Side-chain substitutions in a minibinder against 6-carboxy-5,6,7,8-tetrahydropterin synthase

The target was 6-carboxy-5,6,7,8-tetrahydropterin synthase from Alphaproteobacteria.

Target sequence: MTDVFEITKQFTFEAAHYFPNMPEGHIYRKIHGHSFVVEVTFYGKKTKDNQWVADFDELSNSLKEIKKKLDHKCINDIKEIGLPSLENIALWIAKQIKKNYTNVRSIKLSRPSCGESCVYNIS

Starting binder sequence: GIDYDAMTDDDLSAEILELLRQMREVDAALERASGRERARLEARYERLERRFRAVIRATEAVRR

Predicted complex (target, then binder):
């Protein structure tokens, strides 16, 4: 078998969210924010001409459109996400990327200052 | 500018809501704007984005 590689491109965003389902007084009920790191992993063989899985600049441009929808926003305003847990945000990001890419392996969504992360393994 | 590090959690939440309100207003205005008015709104939006980033960072610094 030919060698298969995983490559990762990351982007960051800052956003606010809240959990309206939590009891009154719970710290997550009030709107608050985080810095997030998103790592998108793609997989594939090297192309013959360029010897890479994909052009990182093209990946960067595609991910910028997703970033624009999240960055400096309240995540709750994206109704498709539902309750804005790490899991639901990662699922939504994967859905956006899969509109244009079939070779997405995983999404890792992190809040580094909190030491928290979620990995969504796709298929 | 504003010293977000001196603000309480309630004050920070209120600031986030106010910044989001203002950014939504500017976004709506940008849909109708052109020329110099569009340039002014884009500059205002960029200033709001910087403040939003700052308050988000302050929220992280205060959070336990």
């Amino acid at each position: 078998m030919t060698d298969v590689f995983e490559i990762t491109k990351q982007f960051t965003f800052e956003a606010a969210h809240y959990f309206p389902n939590m009891p009154e007084g719970h710290i997550y009920r009030k709107i608050h924010g985080h810095s997030f790191v998103v790592e998108v992993t793609f997989y594939g063989k090297k192309t013959k001409d360029n010897q890479w899985v994909a052009d990182f600049d093209e990946l960067s441009n595609s991910l910028k459109e997703i970033k624009k929808k999240l960055d400096h926003k309240c995540i709750n305003d994206i109704k498709e996400i539902g309750l804005p847990s790490l899991e639901n945000i990662a699922l939504w990001i994967a859905k956006q990327i899969k509109k244009n890419y079939t070779n997405v392996r995983s999404i890792k969504l992190s809040r580094p200052s909190c030491g928290e992360s979620c990995v969504y393994n796709i298929s | 500018g504003i010293d977000y590090d001196a603000m309480t959690d309630d004050d920070l939440s209120a600031e986030i809501l106010e910044l989001l309100r203002q950014m939504r207003e500017v976004d709506a205005a940008l849909e109708r704007a052109s020329g110099r008015e569009r340039a002014r709104l884009e500059a205002r939006y960029e200033r709001l984005e910087r403040r939003f980033r700052a308050v988000i960072r302050a929220t992280e610094a205060v959070r336990r």

All structures and binding effects described here were computed, not measured.

The first step put glutamine in place of Arg53, on the binder's second helix, and predicted affinity stayed about the same. Arginine had formed a salt bridge with target Glu14 and a hydrogen bond to target His72. Glutamine gave up both but still lay against Glu14 and hydrogen-bonded to it, suggesting that the charge was dispensable. The starting design was retained.

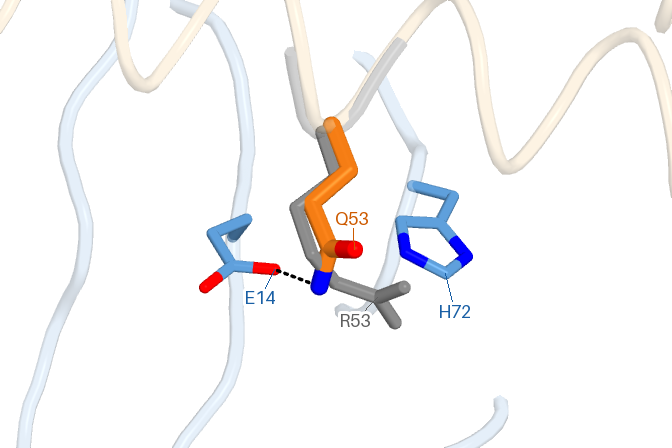
Glutamine in place of binder Arg53 near target Glu14 and His72, with the old side chain gray, the new one orange and target residues blue. In every panel, a dashed line is a polar contact in that particular model; the text follows the consensus of the predictions, so the two can differ.

Asparagine in place of Glu49 and tryptophan in place of Phe52, both on the second helix, together left the modelled interaction about as strong. Asparagine kept a hydrogen bond to target His72, and tryptophan covered target Ala15 and His72 as phenylalanine had. Binder Arg53 lost its hold on target Glu14. The larger ring seemed to fit, but the pair was not kept.

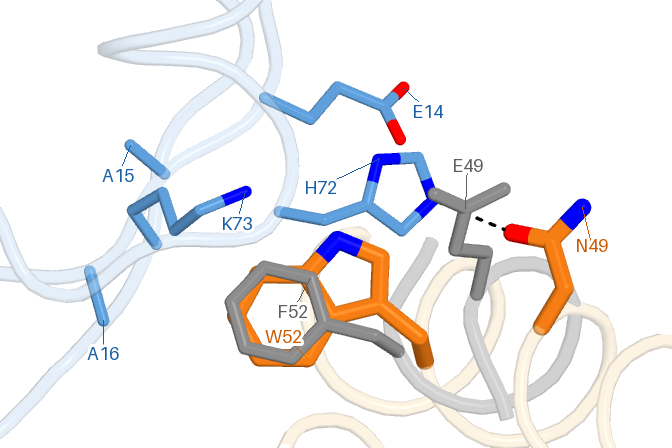
Tryptophan in place of binder Phe52 and asparagine in place of Glu49, near target Glu14, Ala15 and His72.

Aspartate in place of Phe52 was computed to be roughly neutral and was set aside. The ring's packing gave way to a hydrogen bond with target His72, while binder Glu49 lost its own bond to that histidine and binder Ile56 reached target Ala15. The new polar contact may have compensated for the missing ring.

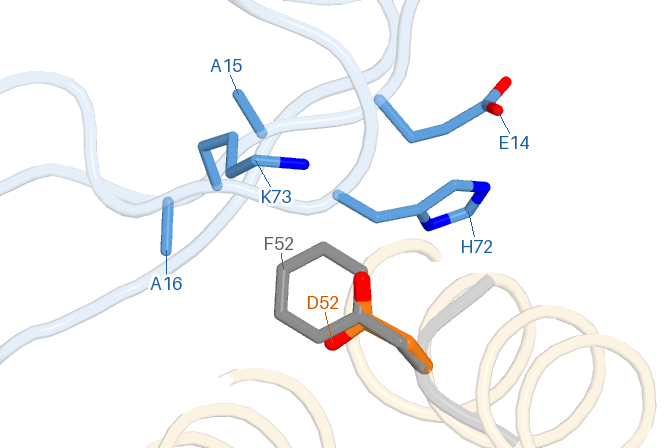
Aspartate in place of binder Phe52, beside target Ala15 and His72.

With alanine in place of Arg53, predicted affinity hardly moved. Alanine only grazed target Glu14 and made neither the salt bridge nor the hydrogen bond to target His72. Together with the glutamine result, this implied that the arginine contributed little despite its contacts. The starting design stayed.

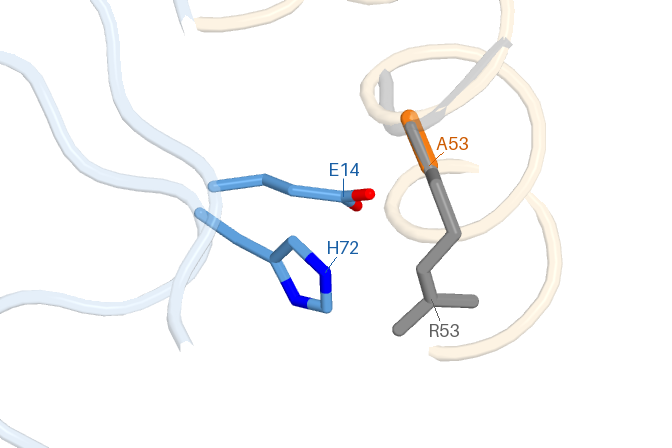
Alanine in place of binder Arg53, with target Glu14 and His72.

Leucine in place of Phe52 was predicted to weaken binding and was dropped. It still rested on target His72 but no longer on target Ala15, which binder Ile56 now touched. Aspartate had also left Ala15, without penalty, so that loss alone was a poor explanation. Perhaps His72 was best served by an aromatic ring or a hydrogen-bonding partner, and leucine offered neither.

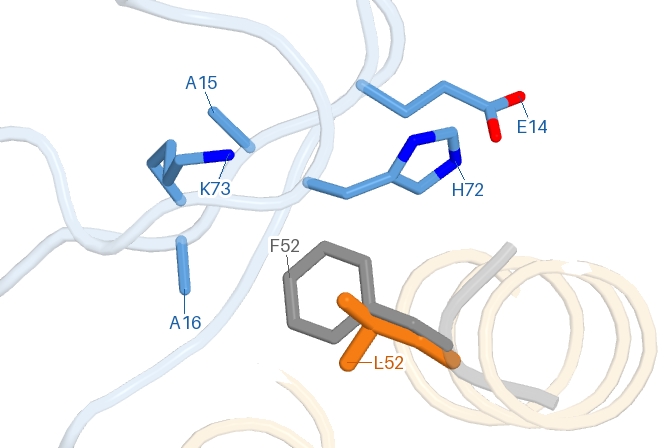
Leucine in place of binder Phe52, beside target Ala15 and His72.

On the first helix, phenylalanine in place of Leu20 performed about equally in silico. The ring preserved leucine's contacts with target Lys73 and Cys74 and extended to target Ala16 and Ile31, but the salt bridge from binder Arg24 to target Asp77 disappeared. Gain and loss may have cancelled, and leucine was retained.

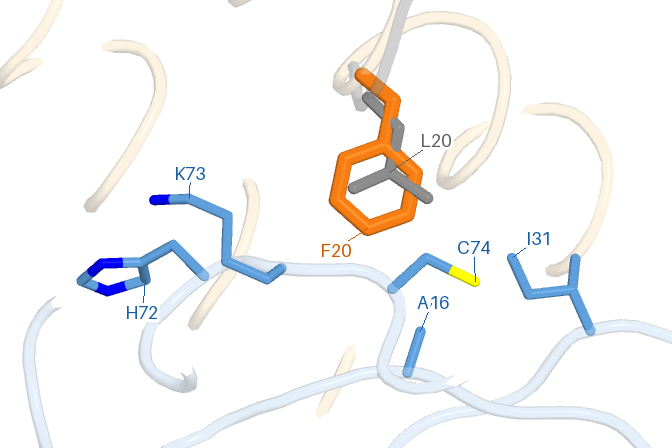
Phenylalanine in place of binder Leu20, among target Ala16, Ile31, Lys73 and Cys74.

Aspartate in place of Leu17, a turn away, made no clear difference to predicted binding and was not adopted. Leucine had leaned on target Ile31, which the shorter, charged side chain scarcely reached. This hydrophobic contact apparently mattered little, possibly because binder Ile16 also covered Ile31.

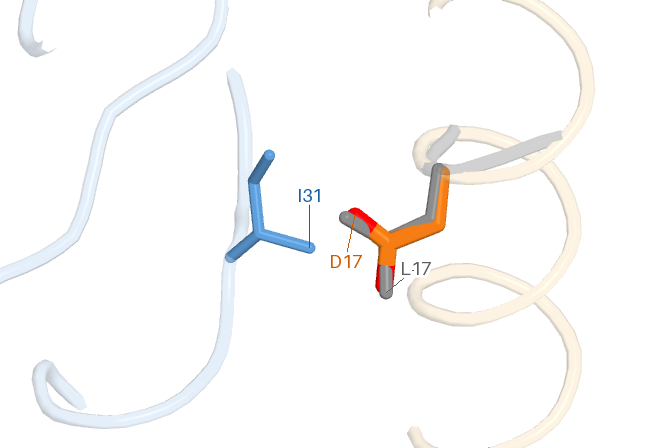
Aspartate in place of binder Leu17, next to target Ile31.

Alanine in place of Asp10, early in the first helix, left predicted affinity level. The salt bridge to target Lys30 vanished, and elsewhere binder Glu60 gained contact with target Ser113. Salt bridges open to water often yield little net energy, which may have applied here. The starting design remained the best design so far.

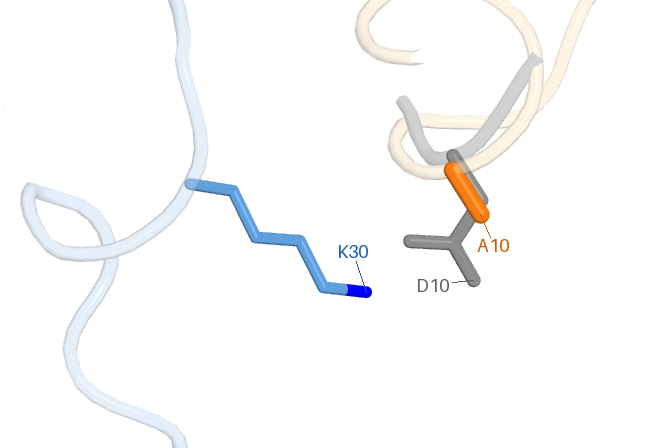
Alanine in place of binder Asp10, next to target Lys30.

Leucine in place of Phe52, combined with alanine in place of Arg57 on the same helix, underperformed in silico and was discarded. Leucine again touched target His72 without Ala15. Alanine removed a salt bridge to target Glu14, and the one between binder Arg24 and target Asp77 also went. Since leucine alone had been unfavorable, this step could not establish a cost for losing Arg57.

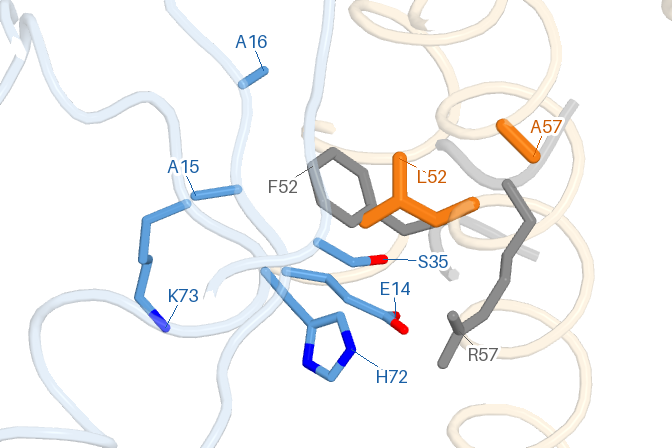
Leucine in place of binder Phe52 and alanine in place of Arg57, near target Glu14, Ala15 and His72.

Glutamine in place of Glu60, late in the second helix, had little effect on the modelled interaction. It kept the packing on target His34 and Ser35 and the bond to the Ser35 backbone, while trading a hydrogen bond to that serine's side chain for one to target Ser113. Binder Arg63 gained a bond to the backbone of target Ile31, and binder Arg53 lost its salt bridge. A neutral amide seemed to serve equally well, and glutamate stayed.

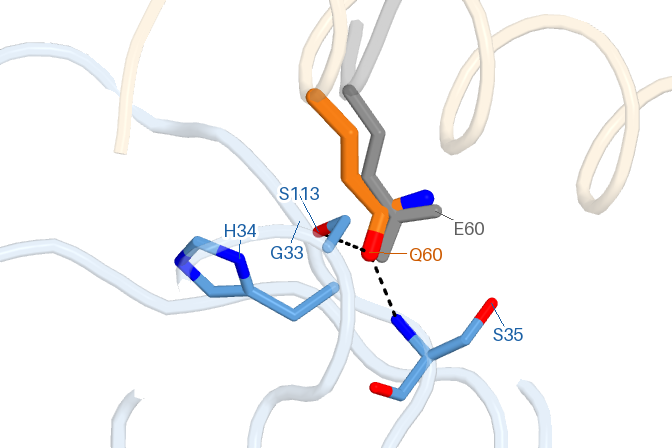
Glutamine in place of binder Glu60, with target His34, Ser35 and Ser113.

Glutamine in place of the neighboring Thr59 was predicted to strengthen binding. Like threonine, it lay against target His32, but it also hydrogen-bonded to the backbone of target Gly33, while binder Glu60 settled against target Ser113. The longer side chain probably helped by bringing a polar group within reach of the target's main chain. This variant became the best design so far.

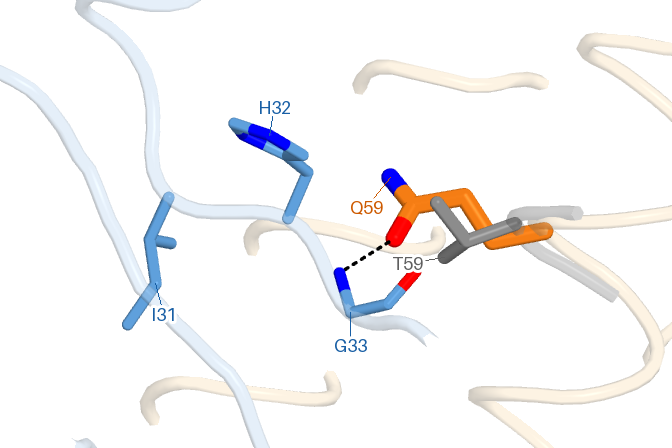
Glutamine in place of binder Thr59, along target Ile31, His32 and Gly33.

On that background, tyrosine in place of Ile56, in the second helix, gave similar predicted affinity and was not kept. It retained contact with target Glu14, Gly33 and His34, reached Ser35 and hydrogen-bonded to Glu14. However, binder Glu49 lost its bond to target His72 and sat near the like-charged target Asp71, while binder Ile16 and Arg24 lost contacts with target His32 and Asp77, respectively. These changes may have offset the gains.

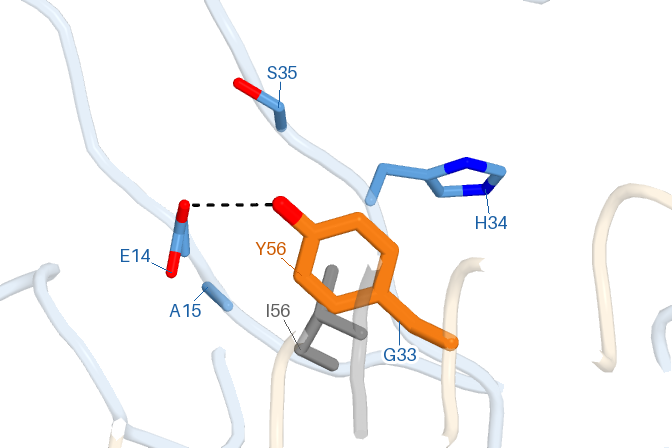
Tyrosine in place of binder Ile56, near target Glu14, Gly33, His34 and Ser35.

Methionine in place of Glu49 together with tyrosine in place of Glu60 was computed to be about neutral. Methionine lay against target His72 and bonded to it through its own backbone. Tyrosine left target His34 and Ser35 for Ser113 and Cys114. Among other shifts, binder Asp27 gained a salt bridge to target Lys73 as binder Arg57 lost its bridge to target Glu14. Contacts seemed merely to have been exchanged, and neither substitution was retained.

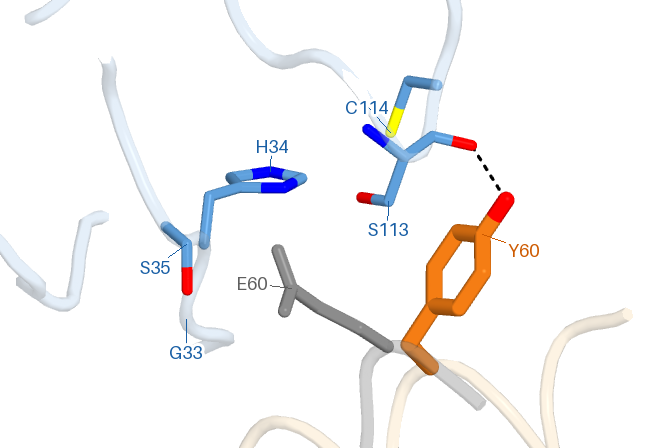
Tyrosine in place of binder Glu60, with target His34, Ser35, Ser113 and Cys114.

With serine in place of Glu49 and phenylalanine in place of Ile56, the modelled interaction got stronger. Serine maintained the contacts with target His72 without a negative charge near target Asp71. Phenylalanine added target Ala15 and Ala16 to isoleucine's footprint on Glu14, Gly33 and His34, while binder Phe52 left Ala15. Binder Tyr45 also engaged His72, and binder Asp27 paired with target Lys73 as Arg24 lost its salt bridge. Broader packing and reduced repulsion were both plausible causes, but neither substitution was tested alone. Both entered the best design so far.

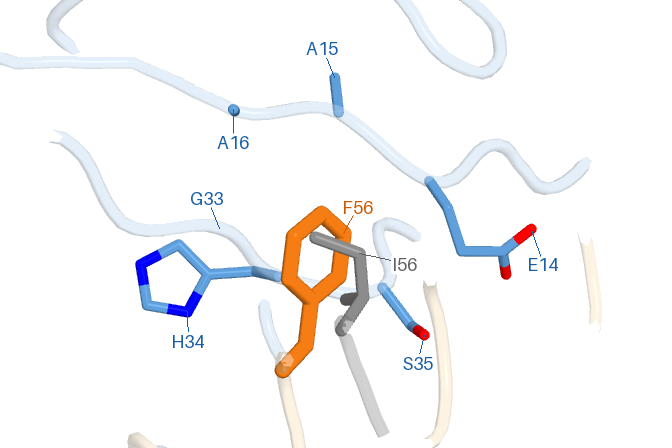
Phenylalanine in place of binder Ile56, among target Glu14, Ala15, Ala16, Gly33 and His34.

Asparagine in place of Met23, on the first helix, outperformed the best design so far in silico. Methionine had simply rested against target His72, whereas asparagine also hydrogen-bonded to its backbone and side chain. Binder Tyr45 lost its bond to that histidine, and binder Ser49 its packing. An amide can both donate and accept hydrogen bonds, which probably suited this polar spot. The substitution was carried forward.

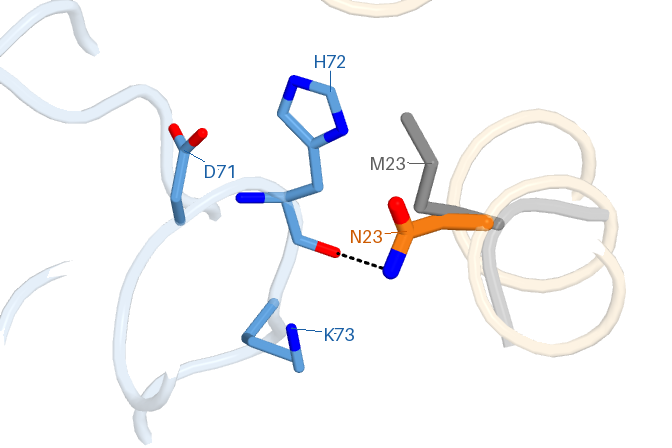
Asparagine in place of binder Met23, beside target Asp71, His72 and Lys73.

Tyrosine in place of Phe52 left predicted affinity essentially unchanged. Both rings lay against target Glu14 and His72. Tyrosine gained a hydrogen bond to the His72 backbone just as binder Asn23 lost one, suggesting that one partner had displaced the other. Phenylalanine stayed.

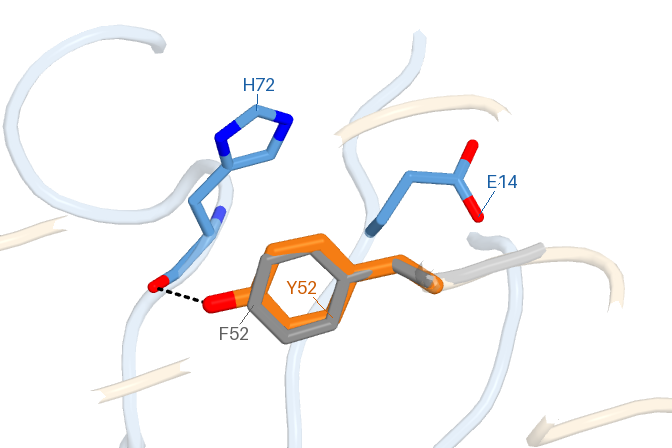
Tyrosine in place of binder Phe52, with target Glu14 and His72.

Histidine in place of Tyr45 and tyrosine in place of Phe56, both on the second helix, were together computed to be unfavorable. Histidine hydrogen-bonded to target His72 but lacked Tyr45's bond to target Asp71. Tyr56 kept phenylalanine's contacts and added a bond to the backbone of target Ala16, while binder Leu20 left target Cys74. The lost contacts or the cost of stripping water from the new hydroxyl could have been responsible, but the effects could not be separated. Neither substitution was kept.

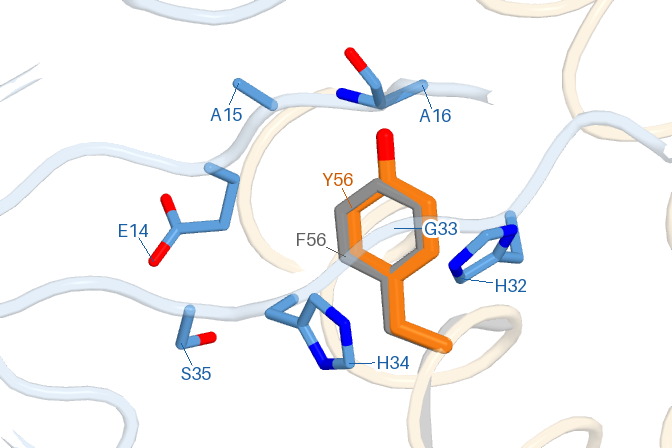
Tyrosine in place of binder Phe56, near target Glu14, Ala15, Ala16, Gly33 and His34.

The best design overall carried Asn23, Ser49, Phe56 and Gln59. It far outperformed the starting design in silico, and its interface was predicted with confidence.

Final binder sequence: GIDYDAMTDDDLSAEILELLRQNREVDAALERASGRERARLEARYERLSRRFRAVFRAQEAVRR

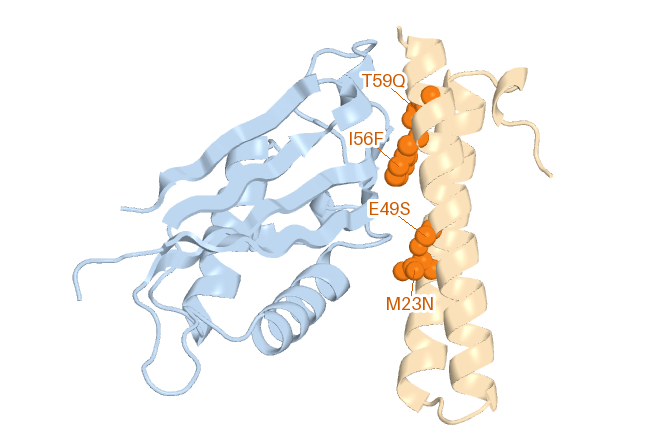
The whole final complex, with the target pale blue, the binder pale orange and side chains that differ from the start as orange spheres.

The predictions favored amides at binder positions 23 and 59, the substitutions that helped on their own. Asn23 hydrogen-bonded to target His72. Gln59 lay against target His32, although its bond to target Gly33 was absent from the final model, leaving the reason for its benefit uncertain. They also favored, as a pair, a small neutral serine at binder position 49 and phenylalanine at 56, spanning target Glu14 to Ala16, Gly33 and His34. Binder position 52 accepted an aromatic ring or a hydrogen-bonding aspartate beside target His72.

The choices to avoid, by these predictions, were leucine at binder position 52 and the combination of histidine at 45 with tyrosine at 56. Binder positions 10, 17, 20, 53 and 60 tolerated the substitutions tried, and the salt bridges from 10 and 53 appeared dispensable. Overall, the models favored uncharged hydrogen-bonding partners around target His72 and broad aromatic packing on the strands beside it.